A tryptophan on an exposed β-strand marked the binding site, offering a partner both backbone hydrogen bonds and a broad aromatic face. It belonged to the target, an integron gene cassette protein from Kitasatospora, of which the sequence below may be a single domain. The binder was a 63-residue miniprotein.

Target sequence: MKLFIRALIIGDIDGEQVPEIAATSLDSFSHNPFVVFADGWEIEVGTTSDLRGDATWQPGIERSTYYLDCWPESELSWQEIYAALDKLRHGFEAAGTRLAWQLIDQLAE

Starting binder: MTKREFAKKAIEEALKSSDFSEEEKEELRKKYKEIEENPNAKVDVAMESGGENGISALYIRVQ

The predicted pose of the binder on its target:
């Protein structure tokens, strides 16, 4: 079982700001507009248009242009996951947005 | 921790929050019981961040 977090960014934001806010929220620095590496996480930035043909359950998608897929580099406790999400939400809230997130099981049948 | 266990924990935190109405809390209590009564059901959880307790909305699907 391998879990990752998909966080939809609710609200208007420049796509160029997204990786910088994600990195800064986790006390890191981004050199890549599509991927952020921060303190045990690999965070991939995408557009929700990539998800719209999909029957996948994604509450909030119609209010979002960008999303983060957050992959832990090692197995983390739920407390560590919650702490990282709390940091990310404060960063995106400071930019006038918020997060709608869920856990996704990559290997679920 | 499983998605079922995480969903139950998310409901427990939402029940402590003033950001949810009593009607919303009652629906969450029903979902909590549904999760417990159906040990083989798939449980999906999504939430919106914000509010006093870090959760402003909670979405749960039991299948």
């Amino acid at each position: 079982m391998k879990l990752f977090i998909r966080a939809l960014i609710i609200g208007d934001i420049d796509g160029e700001q997204v990786p910088e806010i994600a990195a800064t929220s986790l006390d890191s620095f981004s050199h890549n507009p599509f991927v952020v590496f921060a303190d045990g996480w690999e965070i991939e930035v995408g557009t929700t248009s990539d998800l719209r043909g999909d029957a996948t359950w994604q509450p909030g998608i119609e209010r979002s242009t960008y999303y983060l897929d957050c992959w832990p580099e090692s197995e983390l406790s739920w407390q560590e996951i919650y702490a990282a999400l709390d940091k990310l939400r404060h960063g995106f809230e400071a930019a006038g947005t918020r997060l709608a997130w869920q856990l996704i099981d990559q290997l679920a049948e | 921790m499983t998605k079922r266990e995480f969903a139950k924990k998310a409901i427990e935190e939402a029940l402590k929050s003033s950001d949810f109405s009593e009607e919303e809390k009652e629906e969450l209590r029903k979902k909590y019981k549904e999760i417990e009564e159906n040990p083989n059901a798939k449980v999906d959880v999504a939430m919106e961040s914000g509010g006093e307790n870090g959760i402003s909305a909670l979405y749960i699907r039991v299948q």

All structures were computed, and every effect on binding was judged from a structure prediction model's assessment of the interface, not measured.

In the starting complex, the binder's first strand and the following loop ran along the target strand, with backbone hydrogen bonds from binder M47 to that tryptophan, W101, and from binder S49 to target L99. Binder E48 formed salt bridges with target R63 and R98. The binder's first helix met target L3, W78, W101 and L103, while its strands covered target W57 and P59. Each variant carried replacements in the binder and was compared with the design it came from, the best up to that point, here called the incumbent.

## Variant 1: A57I

A57I gave a predicted gain in binding and was carried forward. Neither alanine nor isoleucine at this position in the binder's second strand made lasting contact with the target, but binder I55 newly rested against target W101. Because β-branched residues suit strands, the isoleucine may have acted indirectly by steadying the binder's sheet.

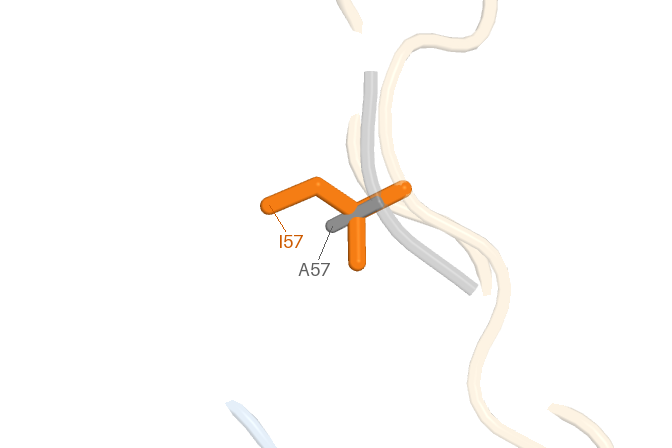
A57I, with no target residue near enough to draw; close-ups show old side chains in gray, new ones in orange and target residues in blue. In every panel, a dashed line is a polar contact in that particular model; some don't hold up in repeat predictions, and the text doesn't count them.

## Variant 2: V45I

With V45I, predicted affinity was essentially unchanged, and the incumbent stood. The valine, in the binder's first strand, only grazed target W57, W101, Q102 and L103. Isoleucine did the same, so its extra carbon apparently found nothing to fill.

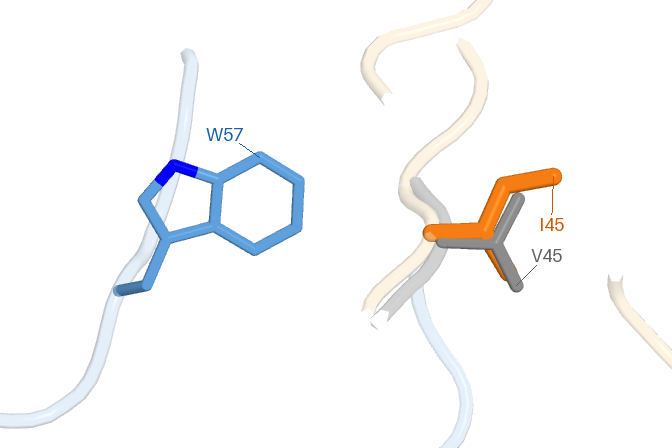
V45I beside target W57.

## Variant 3: A10M/E13H/E24Q

A10M/E13H/E24Q was predicted to bind better and became the incumbent. In the binder's first helix, A10 had scarcely reached target W78, whereas methionine lay against W78, Y82 and W101. Binder H13 kept the glutamate's contact with target W78 and added Y82. Position 24, in the second helix, remained off the interface. Elsewhere, binder V45 gained a backbone hydrogen bond to target L103, and binder F6 met target W101 as binder S49 and I55 left it.

A long, flexible, sulfur-containing side chain suits a cluster of aromatic rings, making M10 a plausible contributor, although this variant could not separate the replacements.

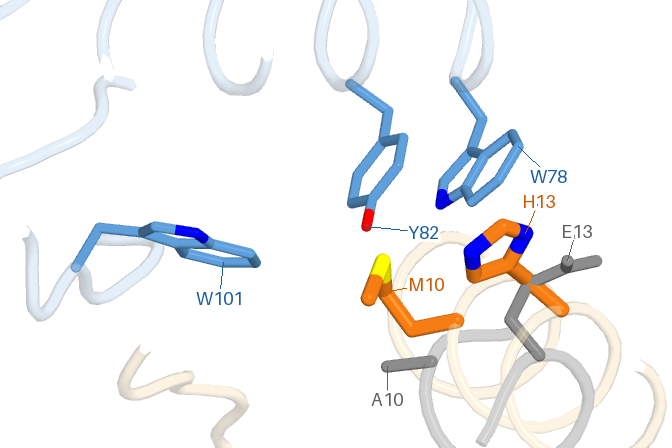
A10M and E13H with target W78, Y82 and W101.

## Variant 4: S49Y

S49Y brought a large predicted gain and was adopted. The serine, in the loop after the binder's first strand, had touched target R89 and made backbone hydrogen bonds to R98 and L99. Tyrosine preserved all of this and also packed against target L99 and W101. Its ring probably buried nonpolar surface that serine was too small to cover, without disturbing the backbone pairing.

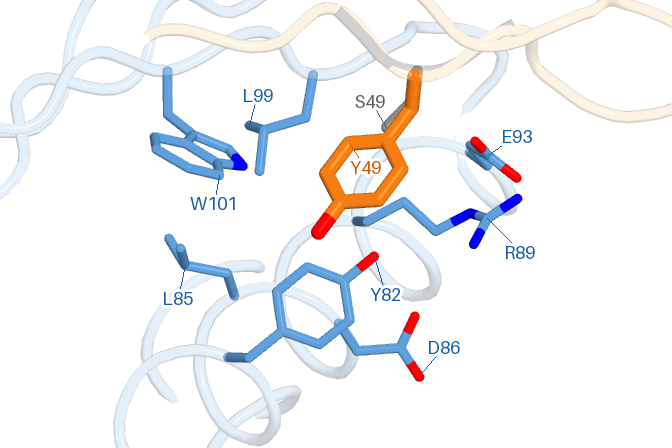
S49Y among target Y82, L85, D86, R89, E93, L99 and W101.

## Variant 5: E48N

Predicted affinity was much lower with E48N, which was set aside. From the binder's first strand, the glutamate had contacted target I10 and A100 and formed salt bridges with R63 and R98. Asparagine retained only A100. Shorter and neutral, it presumably left the arginines without a countercharge from the binder.

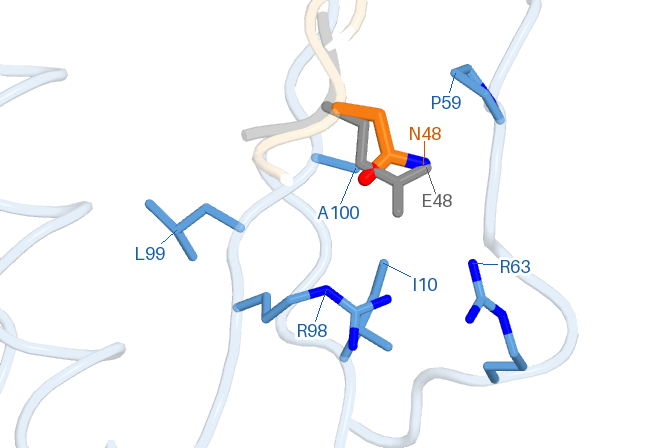
E48N with target I10, R63, R98, A100 and their neighbors.

## Variant 6: K9M

K9M produced a large predicted loss, so the lysine stayed. Either residue, projecting from the binder's first helix, lay against target W78. Elsewhere, binder M1 lost its backbone hydrogen bond to target E75, and binder V45 lost contact with target W101. A lysine's positive charge can interact favorably with a tryptophan ring, but the contacts did not clearly explain so large an effect.

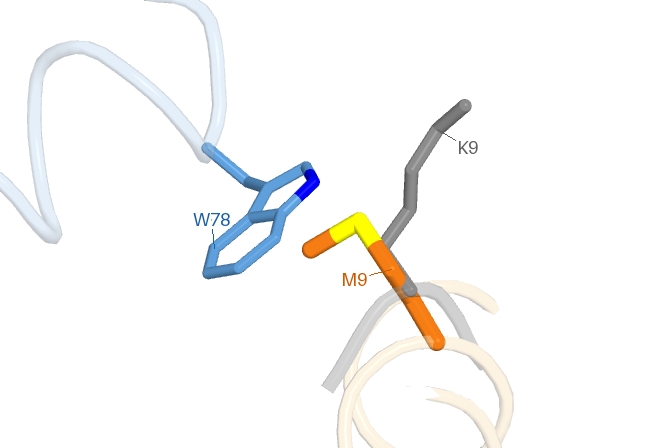
K9M next to target W78.

## Variant 7: M10I

The predicted effect of M10I was negative, and the incumbent was retained. Isoleucine still touched target Y82 and W101 but no longer reached W78. This suggested that methionine's longer, unbranched chain was needed to span the aromatic cluster. β-Branching is also less favorable within a helix.

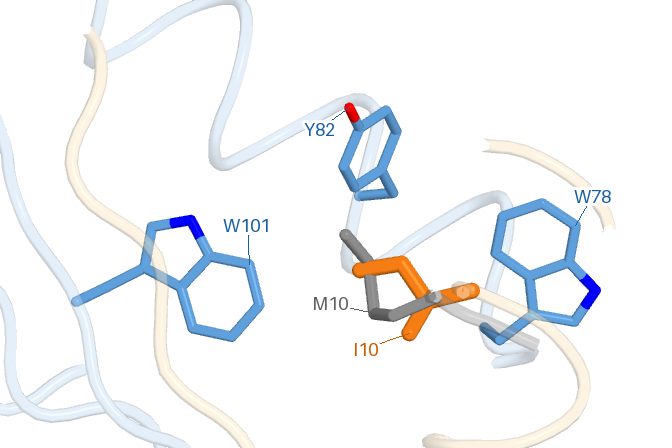
M10I with target W78, Y82 and W101.

## Variant 8: M10S/A46M/R61H

M10S/A46M/R61H was predicted to bind worse and was not kept. Binder S10 hydrogen-bonded to target W78 and touched Y82, but gave up methionine's packing against W78 and W101. In the binder's sheet, M46 exchanged target W57 for P59 while keeping Q102, and both H61 and Y59 lost touch with target W57. Poorer coverage of the tryptophans was a likely cause, though no single replacement could be blamed.

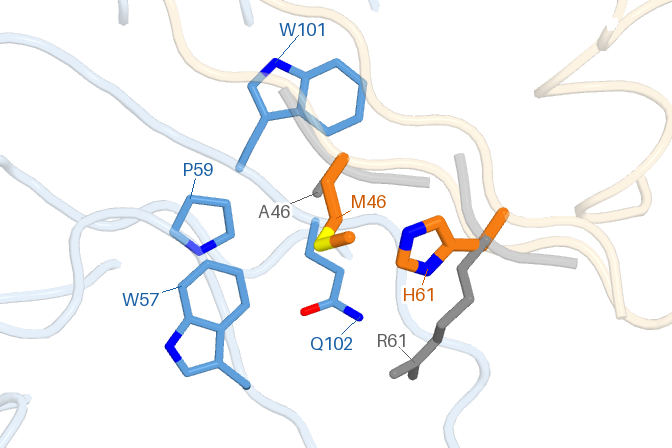
A46M and R61H with target W57, P59, W101 and Q102.

## Variant 9: E48D

E48D lowered predicted affinity, leaving the glutamate in place. Aspartate kept the salt bridge to target R98 and the contact with A100, but lost R63 and I10. Binder Y49 also lost its backbone hydrogen bond to target R98. The penalty was milder than with asparagine, implying that charge preserved part of the interaction and that glutamate's extra length was needed to reach R63.

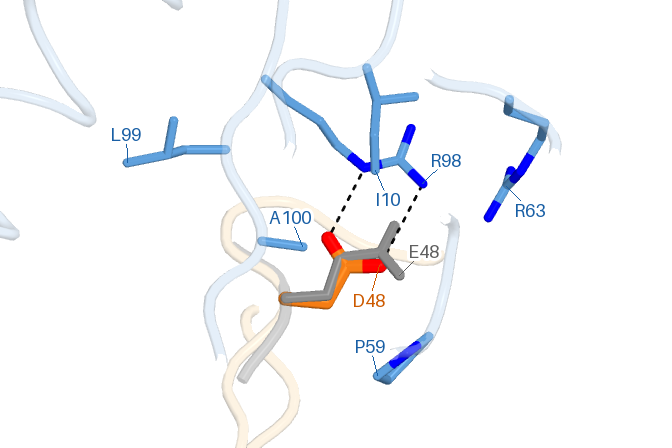
E48D with target I10, R63, R98, A100 and nearby residues.

## Variant 10: K3I

K3I made no appreciable difference to predicted binding and was not adopted. The lysine, at the start of the binder's first helix, lay against target L3, L103 and D105. Isoleucine kept these contacts and added target I104. The positive charge therefore seemed dispensable, with an aliphatic side chain serving about as well.

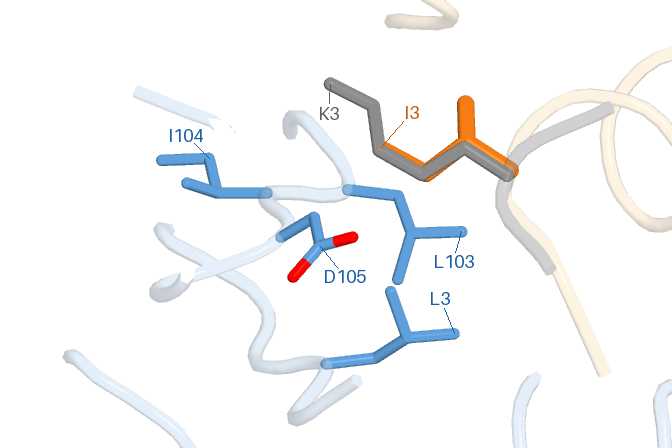
K3I with target L3, L103, I104 and D105.

## Variant 11: K3Y

For K3Y the predicted effect was strongly negative, and the incumbent remained. Tyrosine kept the lysine's partners, added target M1 and I104, and hydrogen-bonded to the backbone of target F4. However, binder V45 stopped packing against target L103. The bulky ring may have shifted the neighboring interface, but the contacts alone did not account for the size of the loss.

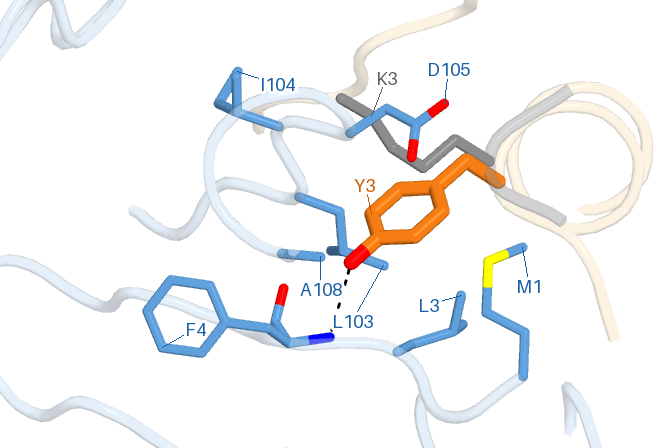
K3Y among target M1, L3, F4, L103, I104, D105 and A108.

## Variant 12: M1L/A46I/G51R

M1L/A46I/G51R was predicted to bind far worse and was discarded. The binder's loop glycine had only brushed target R89, E93 and R98, whereas arginine placed a positive charge close to target R63 and R98. At the binder's N-terminus, leucine kept target E75 and W78 but lost S77. Binder I46 added target P59, while binder D44, Y59 and R61 all parted from target W57. Charge repulsion and disturbed packing around W57 were both plausible causes.

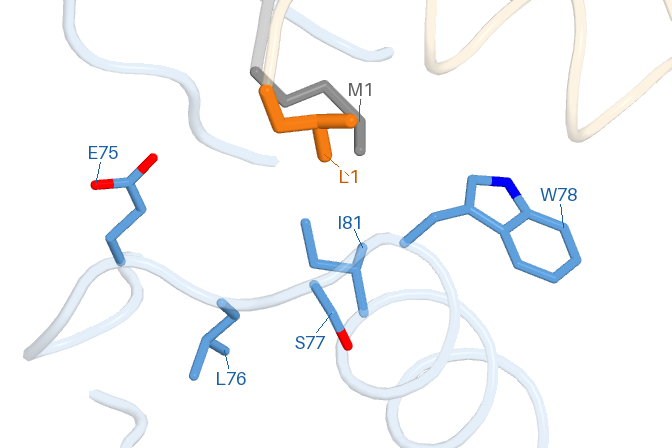
M1L with target E75, L76, S77, W78 and I81.

## Variant 13: H13M/Y59L/I60F

A large predicted loss followed H13M/Y59L/I60F, and none of it was carried forward. Binder M13 kept target Y82 but lost the histidine's contact with W78. In the binder's second strand, L59 touched target W57 and P59 as tyrosine had, and F60 skimmed W57, with which isoleucine had made no stable contact. These modest changes explained the result poorly; the larger residue at position 60 might also have strained the binder's fold.

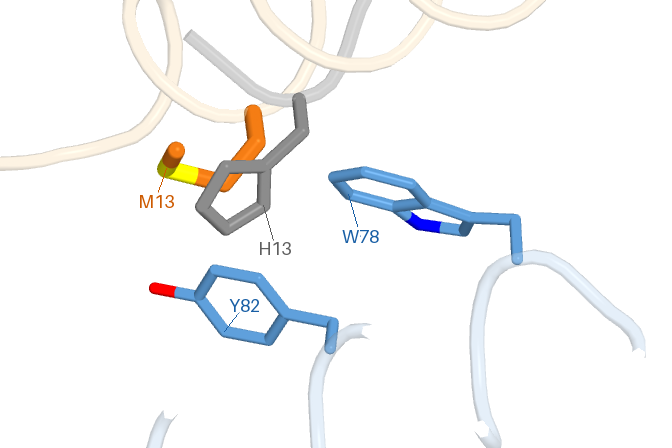
H13M beside target W78 and Y82.

## Variant 14: D44Y

Predicted affinity stayed about level with D44Y, so the aspartate was kept. In the binder's first strand, it had rested against target W57. Tyrosine instead touched target T56 and Q102 and hydrogen-bonded to the W57 backbone. Binder V45 and A46 lost their packing against target L103 and W57, respectively, so the new and lost interactions may have cancelled.

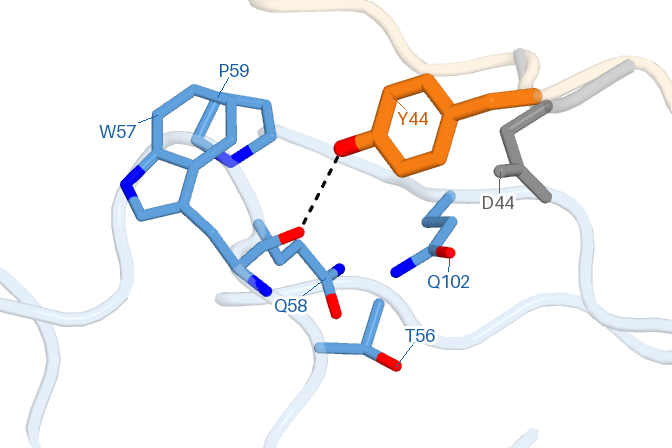
D44Y with target T56, W57, Q58, P59 and Q102.

## Variant 15: K3F/V45K/G51I

K3F/V45K/G51I had much lower predicted affinity and was dropped. The binder could not be placed reliably, so its new contacts were unknown. In the incumbent, binder V45 lay against target W101 and L103, a nonpolar setting likely to disfavor lysine. Phenylalanine at binder position 3 resembled the earlier tyrosine, and isoleucine at 51 would restrict the loop. Any of these could have contributed.

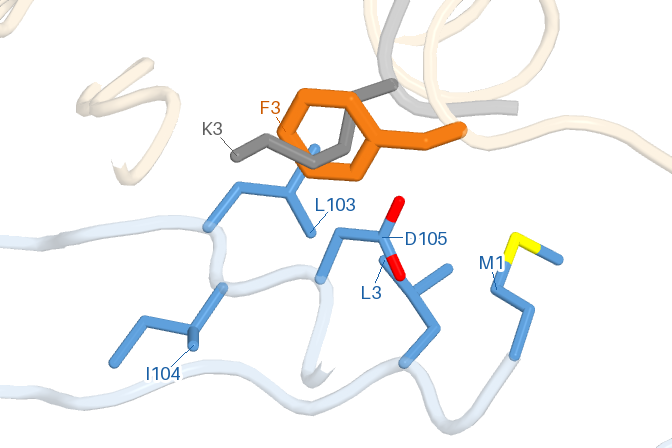
K3F with target M1, L3, L103, I104 and D105.

## Variant 16: E48Y/Y49D/G51A

E48Y/Y49D/G51A gave a large predicted loss and did not displace the incumbent. Binder Y48 still touched target I10 and A100 but could not form the salt bridges. Binder D49 kept target R89 and the backbone pairing with L99, and hydrogen-bonded to W101, yet lost the ring's packing against L99 and W101. Binder A51 made no persistent contact. The outcome probably reflected the removal of both the charge and the ring favored in the single replacements.

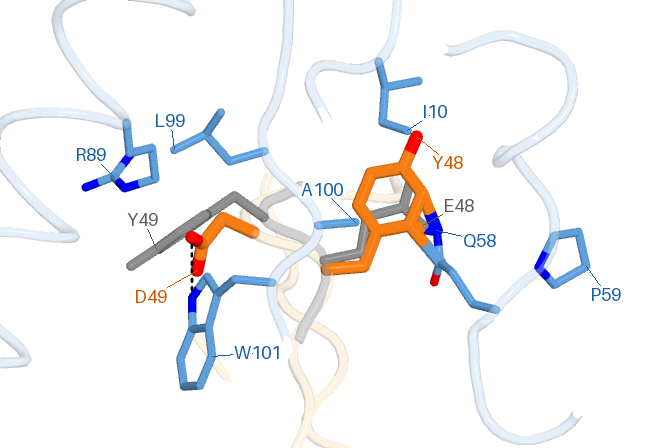
E48Y and Y49D with target I10, R89, L99, A100, W101 and their neighbors.

## The resulting design and the target's preferences

The best design overall was variant 4, which carried A10M/E13H/E24Q/S49Y/A57I. It was predicted to bind far better than the starting binder, and its interface was modelled with confidence.

Final binder: MTKREFAKKMIEHALKSSDFSEEQKEELRKKYKEIEENPNAKVDVAMEYGGENGISILYIRVQ

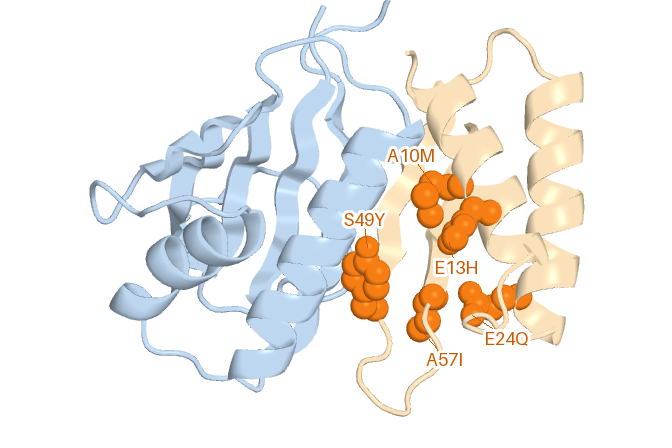
The whole final complex, with the target in pale blue, the binder in pale orange and side chains that differ from the start as orange spheres.

The predictions favored a binder that paired its backbone at positions 45, 47 and 49 with target L103, W101 and L99. Along that segment, they favored an aliphatic residue at 45, a glutamate at 48 long enough to engage target R63 and R98, and a tyrosine at 49 to cover target R89, L99 and W101.

In the binder's helix, a long, flexible methionine at 10 best spanned target W78, Y82 and W101, flanked by binder F6, K9 and H13, with lysine strongly preferred to methionine at 9. Binder D44, A46, Y59 and R61 covered target W57, and isoleucine at binder position 57 seemed to help indirectly.

The predictions disfavored shortening or neutralizing binder E48, β-branching at 10 and an aromatic ring at 3. Less certainly, since the evidence came from combined replacements, they disfavored positive charge near target R63 and R98 and uncovering target W57. Added contacts alone did not ensure a predicted gain.